Learning what a GIY-YIG domain wants from a nanobody

The target is a bacterial GIY-YIG domain-containing protein; domains of this family are best known as the catalytic part of certain DNA-cutting enzymes. Its sequence is: MFFVYILQSVRRKRFYIGVSANVGKRLQEHNAGYTKSTKPYRPWRLIYSEAHPSKTKASKREWHLKHPAGYLEKRSIIEQYAQ

The site is a mixed surface. Strand residues R14, F15, Y16, I17 and W44 lie near a loop holding H67, P68 and A69, with helix residues such as K36, W63, K66, Y71, L72, K74 and R75 around them. So it offers positive charge, aromatic rings and greasy patches together.

The binder is a nanobody, a single antibody domain that makes contact mainly through three loops, CDR1 to CDR3. Its starting sequence is: QVQLQESGGGLVMTGGSLRLSCAVSGRTDYLQELAWFRQAPGKEREFVSGMIVSSGSTYSADSVKDRFTISRDKTKNTVYLQMNSLKPEDTAVYYCAAHYAEDEDDSYGLTFNLYWGQGTQVTVSS

Backbone model:
């Protein structure tokens, strides 16, 4: 199982989308500063995840949400789950 | 400040063609993607076609992929939507949209807001 996940920055108005087989471990890595793009906006919390049966399917979903094609859907998910 | 200005809308018969233009001004750094959206009366705005600026790669919604083509004239900083084989279902206000990264390190991983134009009306009559 691979997960498409969305993180929300605790201190900033920022969200991050990624893919992982282990979201809990990946979140710990983000908060430890191992990812350049997310490091300045720490700490992060997980607000949304969805399961996919393969890395290929999860990656296609991630791509969709990261591009204008999925923009309105991404905004809807964020509006529903942001804390 | 980013400005997007659409033009080229109008009335066209079923089966006809139309080319929309979008002039992009204000800033050119960190531009990631350009896209067209549309909104029909009583419906939500929907994605039509997009272009990744760095590679020139394009993609379109399934409903238009064989009929609409997005393109760009880099020298005029203008993006186009060529619409062929138009149907009454294509009647909508068409919006140009742009995605800018916040800085050099702001990849697609971080979420973004789109800049929008004011829209141009396309009406397809039978």
């Amino acid at each position: 199982m691979f997960f498409v996940y969305i993180l929300q920055s605790v201190r900033r108005k920022r969200f991050y989308i990624g893919v992982s087989a282990n979201v809990g471990k990946r979140l710990q890595e983000h908060n430890a500063g191992y990812t350049k793009s997310t490091k300045p906006y720490r700490p992060w919390r997980l607000i949304y995840s969805e399961a996919h049966p393969s890395k290929t399917k999860a990656s296609k979903r991630e791509w969709h949400l990261k591009h204008p094609a999925g923009y309105l859907e991404k905004r809807s998910i964020i509006e529903q789950y942001a804390q | 400040q980013v400005q997007l200005q659409e033009s080229g809308g109008g009335l066209v018969m079923t089966g006809g063609s139309l080319r929309l233009s979008c002039a992009v001004s204000g800033r050119t750094d960190y531009l990631q993607e350009l896209a067209w959206f549309r909104q029909a009366p009583g419906k939500e705005r929907e994605f039509v076609s997009g272009m990744i600026v760095s590679s020139g790669s394009t993609y379109s919604a399934d409903s238009v992929k064989d009929r609409f083509t997005i393109s760009r004239d880099k020298t005029k900083n203008t993006v186009y939507l060529q619409m062929n084989s138009l149907k009454p279902e294509d009647t909508a206000v068409y919006y140009c949209a742009a995605h800018y990264a916040e800085d050099e390190d702001d990849s697609y991983g971080l979420t973004f807001n789109l800049y929008w134009g004011q829209g141009t009306q396309v009406t397809v009559s039978s």

Residues are numbered sequentially along each chain, not by an antibody scheme. Every structure and binding effect here is computed; nothing has been measured. Each candidate carries substitutions into the best design so far, called the reference. Try to answer each problem before reading its solution.

1. Problem: Would D105N + T111V, both in CDR3, hurt how this binder sticks to the target?
Solution: No, it should help, by prediction, and the pair becomes the reference. Binder D105 forms a salt bridge with target K36; N105 gives that up but still rests against K36. T111 pairs backbone to backbone with F15 and lies against F15, I17 and K74. V111 keeps all of this, loses a side-chain hydrogen bond to F15's backbone, and adds I78. A likely reason is that nonpolar valine suits the nonpolar I78.

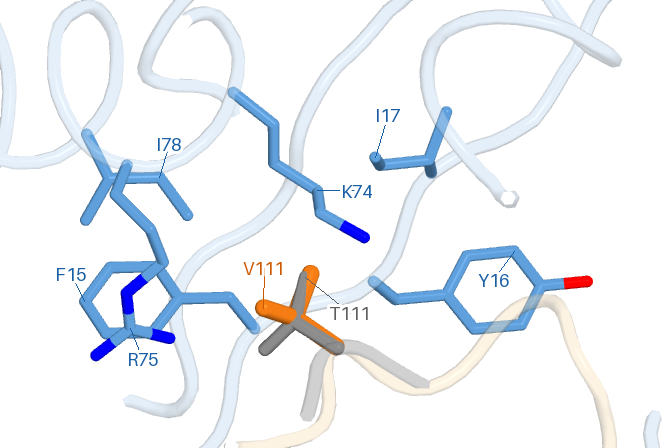
Close-up of T111V, with the old side chain in gray, the new one in orange and target residues F15, Y16, I17, K74, R75 and I78 in blue. Dashes in these pictures mark polar contacts in a single prediction; some don't hold up in repeat predictions, and the text doesn't count them.

2. Problem: How would E33R in CDR1 + V111P in CDR3 change the interaction with the target?
Solution: It would weaken it greatly, the model predicts, so the reference stands. E33 hydrogen-bonds to target H67 and touches P68; R33 loses that bond and leans on P68 and Y71 instead. P111 still touches F15 but loses the backbone pairing with it, and G109's pairing with I17 goes too as the binder shifts. Proline's rigid ring probably disturbs the paired backbone, though E33R may share the blame.

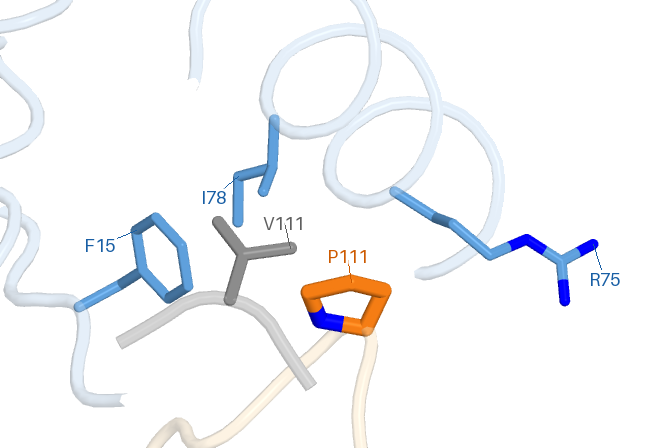
Close-up of V111P, with the old binder laid onto the new pose and target residues F15, R75 and I78.

3. Problem: What's the binding verdict on Y59I in CDR2 + S107Y in CDR3?
Solution: Unfavorable: much weaker binding is predicted, and the reference is unchanged. Y59 lies against target W63 and A69, while I59 only grazes A69. S107 hydrogen-bonds to S37, and Y107 finds no lasting partner. Losing both holds is the likely cause, but the pair cannot say which matters more.

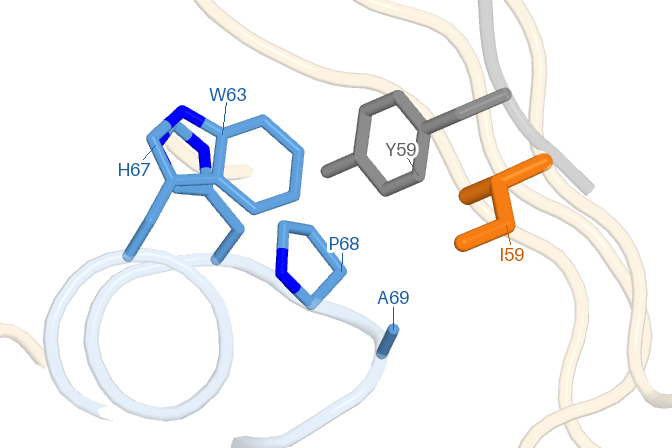
Close-up of Y59I, with target residues W63, H67, P68 and A69.

4. Problem: For my report I need a short answer, if you would be so kind: what is the expected effect of N105Y + L114E, both in CDR3, on binding?
Solution: Expected to diminish binding, by a large margin; neither substitution is kept. N105 rests against target K36, and L114 lies on Y71 while its backbone hydrogen-bonds to that residue. With the new pair, the model cannot place either side chain reliably. One plausible reason is that E114 puts a charge where a nonpolar side chain had covered an aromatic ring.

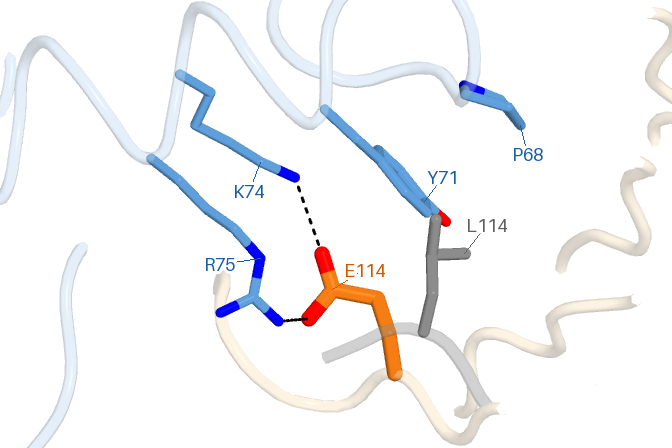
Close-up of L114E, with target residues P68, Y71, K74 and R75.

5. Problem: Would Y59W in CDR2 + L110I in CDR3 hurt how this binder sticks to the target?
Solution: Yes, it's predicted to hurt, and badly, so the reference stays put. W59 keeps the contact with target W63 but loses A69. I110 touches the same three residues as L110 did: Y16, Y41 and W44. Elsewhere, binder A35 loses P68. These modest changes don't explain so large a drop.

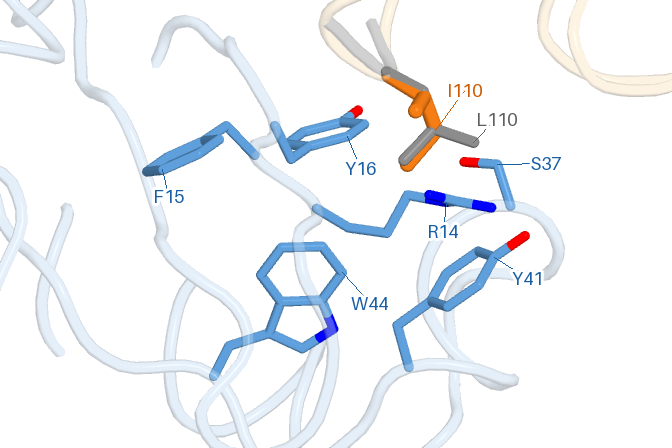
Close-up of L110I, with target residues R14, F15, Y16, S37, Y41 and W44.

6. Problem: How would S107D + N113D, both in CDR3, change the interaction with the target?
Solution: It would strengthen it, according to the prediction, and both substitutions join the reference. S107 hydrogen-bonds to target S37; D107 bonds to S37 and Y16 and also lies against Y16. At 113, asparagine brushes Y71 and R75, and aspartate brushes only Y71. The longer, charged side chain at 107 probably helps by engaging two polar partners, but N113D was not tried alone.

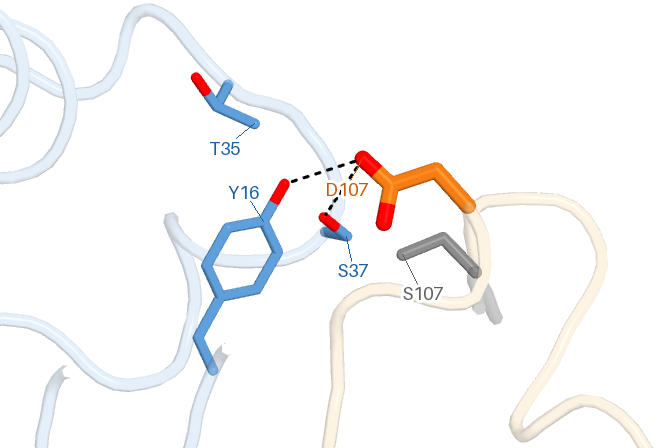
Close-up of S107D, with target residues Y16, T35 and S37.

7. Problem: What's the binding verdict on G109A + L110I, neighbors in CDR3?
Solution: Unfavorable: much weaker binding is predicted, and the reference is kept. G109 pairs backbone to backbone with target I17; A109 loses that pairing and makes only slight contacts. L110 sits among Y16, S37, Y41 and W44, whereas I110 ends up against R14. D107 also loses its bonds to Y16 and S37. Perhaps even a small side chain at 109 crowds the strand, though L110I changes at the same time.

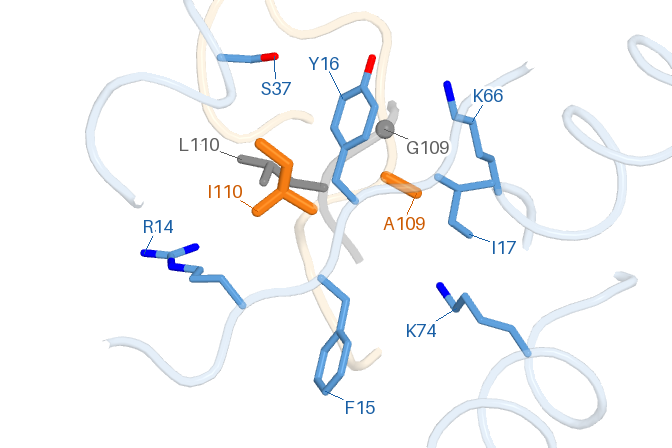
Close-up of L110I and G109A, with target residues R14, F15, Y16, I17, S37, K66 and K74.

8. Problem: For my report I need a short answer, if you would be so kind: what is the expected effect of Y59H in CDR2 + L114H in CDR3 on binding?
Solution: Expected to diminish binding severely; the reference remains. H59 loses target W63 and just skims A69. H114 still lies against Y71 and reaches H67 and P68, but the backbone bond to Y71 disappears. The binder shifts, and E102 loses its salt bridge with R14. Those lost anchors probably outweigh the new contacts.

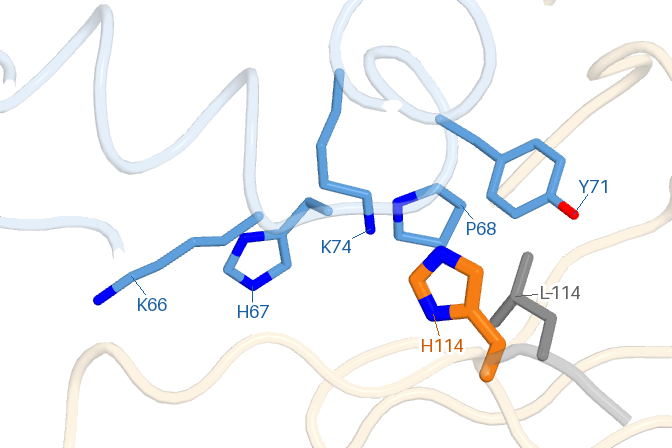
Close-up of L114H, with target residues K66, H67, P68, Y71 and K74.

9. Problem: Would Y108L + D113H, both in CDR3, hurt how this binder sticks to the target?
Solution: Yes, it's predicted to hurt, clearly though not drastically, and the reference holds. Y108 lies across target K66 and H67; L108 loses H67 and only skims K66. Position 113 touches Y71 lightly before and after. The smaller side chain at 108 likely covers less of the surface, though D113H also removes a negative charge.

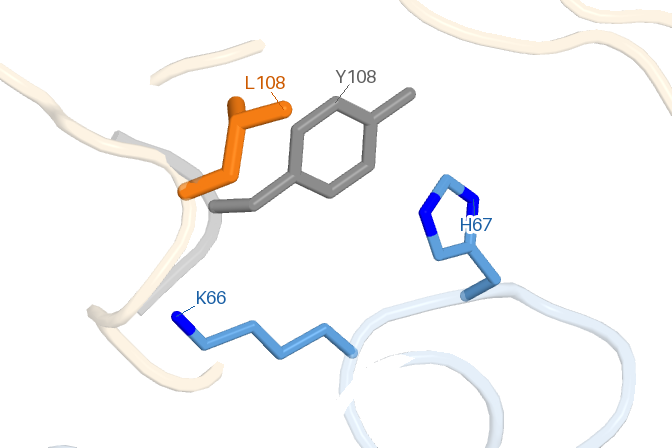
Close-up of Y108L, with target residues K66 and H67.

10. Problem: How would E33D in CDR1 + F112H in CDR3 change the interaction with the target?
Solution: It would strengthen it, the model predicts, and the pair enters the reference. D33 keeps the hydrogen bond to target H67 and the contact with P68, while giving up its packing against H67. F112 touches K66, H67, Y71 and K74, but H112 only brushes R14 and Y71. Elsewhere, E102 gains a hydrogen bond to Y41. On balance, the contacts don't clearly explain the gain.

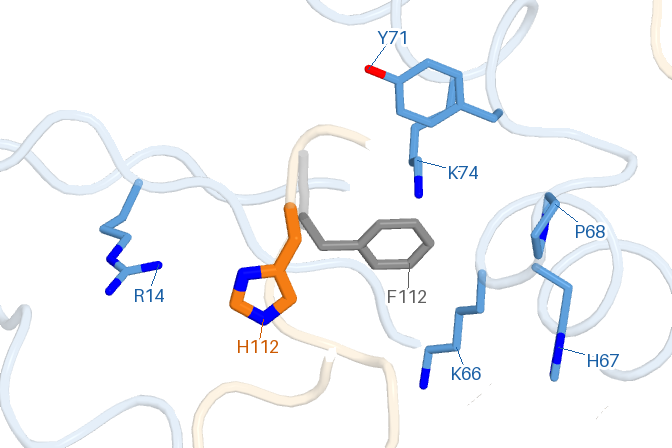
Close-up of F112H, with target residues R14, K66, H67, P68, Y71 and K74.

11. Problem: What's the binding verdict on I52G + Y59L, both in CDR2?
Solution: Indifferent: no real change is predicted, so the reference stays as it is. I52 touches target H67, and G52 touches nothing steadily. L59 keeps W63 but loses A69, and D33's hydrogen bond to H67 disappears. Why these losses cost so little is not evident from the contacts.

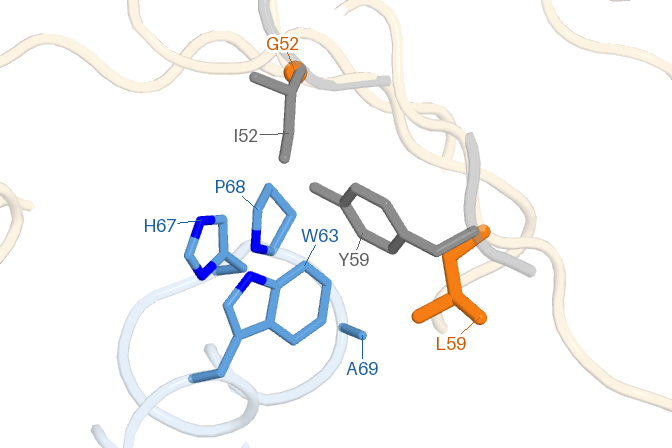
Close-up of Y59L and I52G, with target residues W63, H67, P68 and A69.

12. Problem: For my report I need a short answer, if you would be so kind: what is the expected effect of H99F + L110H, both in CDR3, on binding?
Solution: Expected to diminish binding, plainly but not hugely; the reference is retained. Position 99 grazes target K66 and P68 either way. H110 keeps L110's contacts with Y16, S37, Y41 and W44, adds R14, and hydrogen-bonds to the backbone of S37. E102, however, loses its bond to Y41. Histidine is more polar than leucine, which may suit these aromatic neighbors less well.

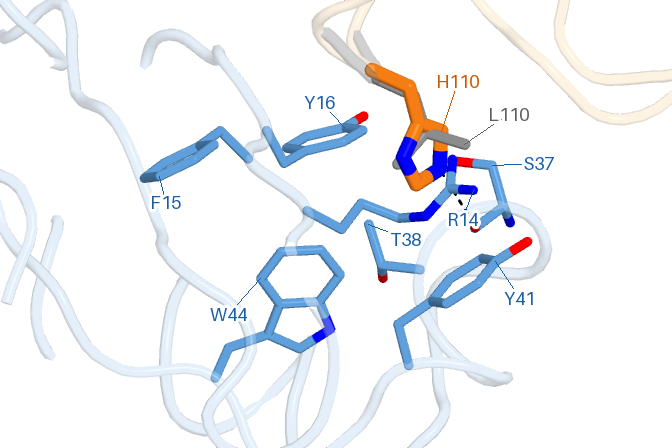
Close-up of L110H, with target residues R14, F15, Y16, S37, T38, Y41 and W44.

13. Problem: Would G109W + L114S, both in CDR3, hurt how this binder sticks to the target?
Solution: Yes, it's predicted to hurt a great deal, and the reference is untouched. W109 loses the backbone pairing with target I17 and settles on nothing else. S114 merely skims Y71, where L114 lay firmly. D33 also swaps its bond to H67 for one to Y71. The bulk of tryptophan is a likely problem where glycine had none, but the small, polar serine may contribute.

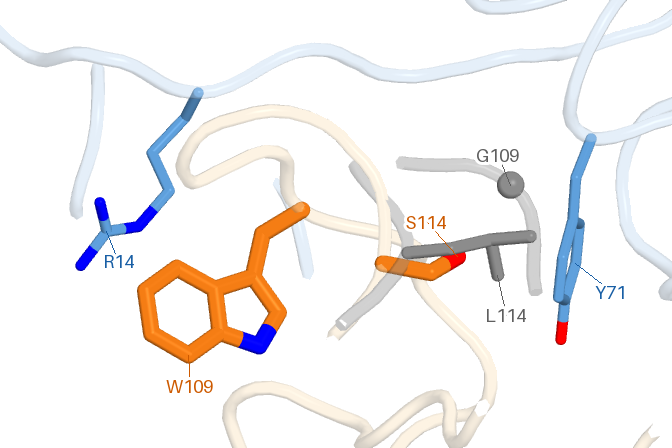
Close-up of G109W and L114S, with the old binder laid onto the new pose and target residues R14 and Y71.

14. Problem: How would Y108H + D113L, both in CDR3, change the interaction with the target?
Solution: It would weaken it greatly, by prediction, leaving the reference in place. Y108 covers target K66 and H67, and H108 holds neither. D113 now forms a salt bridge with R75, which L113 cannot make because it carries no charge. E102 also loses both R14 and Y41. The missing charge pair is a reasonable suspect, alongside the loss at 108.

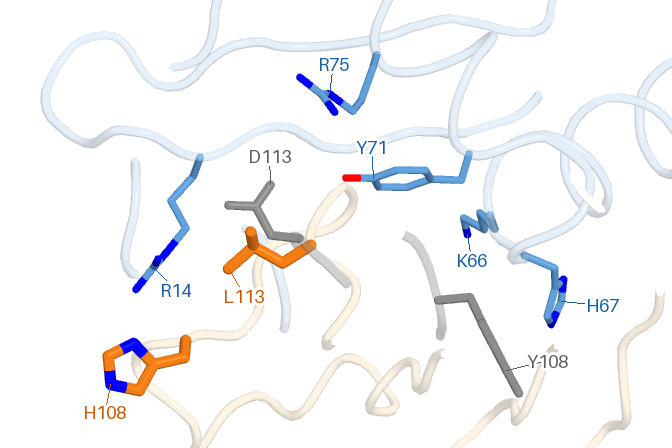
Close-up of D113L and Y108H, with target residues R14, K66, H67, Y71 and R75.

15. Problem: What's the binding verdict on D33E in CDR1 + L110V in CDR3?
Solution: Unfavorable: weaker binding is predicted, by a plain margin, and the reference carries on. E33 keeps the hydrogen bond to target H67 and the P68 contact, and packs against H67 as well. V110 holds Y16 and S37 but loses Y41 and W44. Valine is smaller than leucine, so it probably fills this pocket less fully.

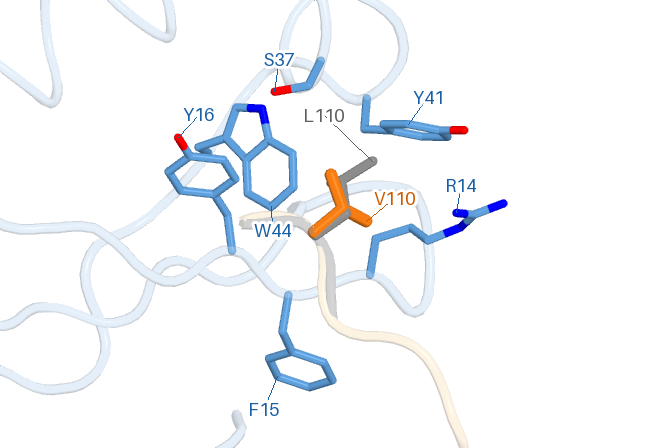
Close-up of L110V, with target residues R14, F15, Y16, S37, Y41 and W44.

16. Problem: For my report I need a short answer, if you would be so kind: what is the expected effect of D107F + H112E, both in CDR3, on binding?
Solution: Expected to diminish binding, by a wide margin; the reference is not replaced. D107 hydrogen-bonds to target Y16, and its backbone bonds to K66; F107 has no steady contact. H112 only brushes R14 and Y71, and E112 loses even that. Phenylalanine's side chain cannot hydrogen-bond as aspartate's does, a likely part of the loss.

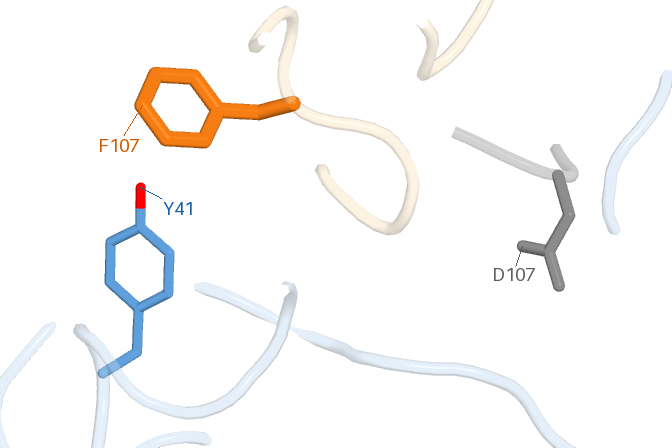
Close-up of D107F, with the old binder laid onto the new pose and target residue Y41.

The overall best is therefore the reference set in paragraph 10. It carries D105N, T111V, S107D, N113D, E33D and F112H, and is predicted to bind far better than the starting design. Its sequence is: QVQLQESGGGLVMTGGSLRLSCAVSGRTDYLQDLAWFRQAPGKEREFVSGMIVSSGSTYSADSVKDRFTISRDKTKNTVYLQMNSLKPEDTAVYYCAAHYAEDENDDYGLVHDLYWGQGTQVTVSS

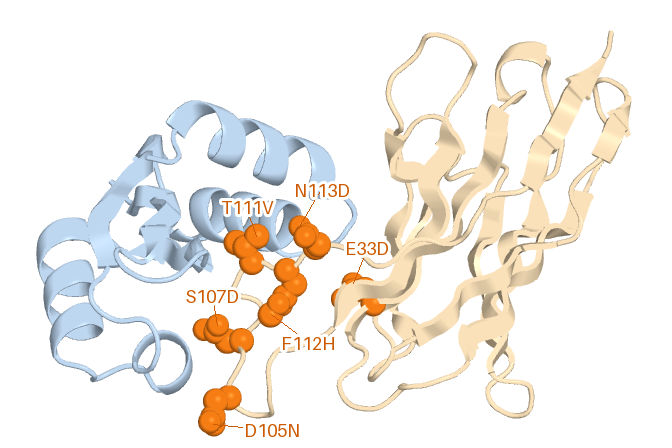
The whole final complex, with the target in pale blue, the binder in pale orange and the side chains that differ from the start as orange spheres.

What does this target want from a binder? The predictions favor a CDR3 that carries most of the interface. Every substitution came with a partner, so these lessons are leanings, not proofs.

At 110, leucine among Y16, S37, Y41 and W44 has the most support: isoleucine, valine and histidine all came with losses, isoleucine twice with different partners. At 114, the predictions favor a nonpolar leucine against Y71, since glutamate, histidine and serine all accompanied large drops. At 109, keep glycine, which lets the backbone pair with I17; both alanine and tryptophan lost that pairing. At 111, valine fits beside I17 and I78 while pairing with F15, and proline is best avoided.

Acids look useful near the polar and positive groups: D107 for Y16, D113 for R75, and E102 for R14 and Y41. Large aromatics at 107 fared badly. Y108 seems worth keeping over K66 and H67, as leucine and histidine there both lost contact. At 33, a short acid bonding to H67 is favored, and arginine is a poor bet.

Some positions stay open. At 59, isoleucine, tryptophan and histidine all appeared in much weaker candidates, yet leucine, paired with I52G, made no real difference. N105 and H112 belong to the best design, but their own contributions are unresolved.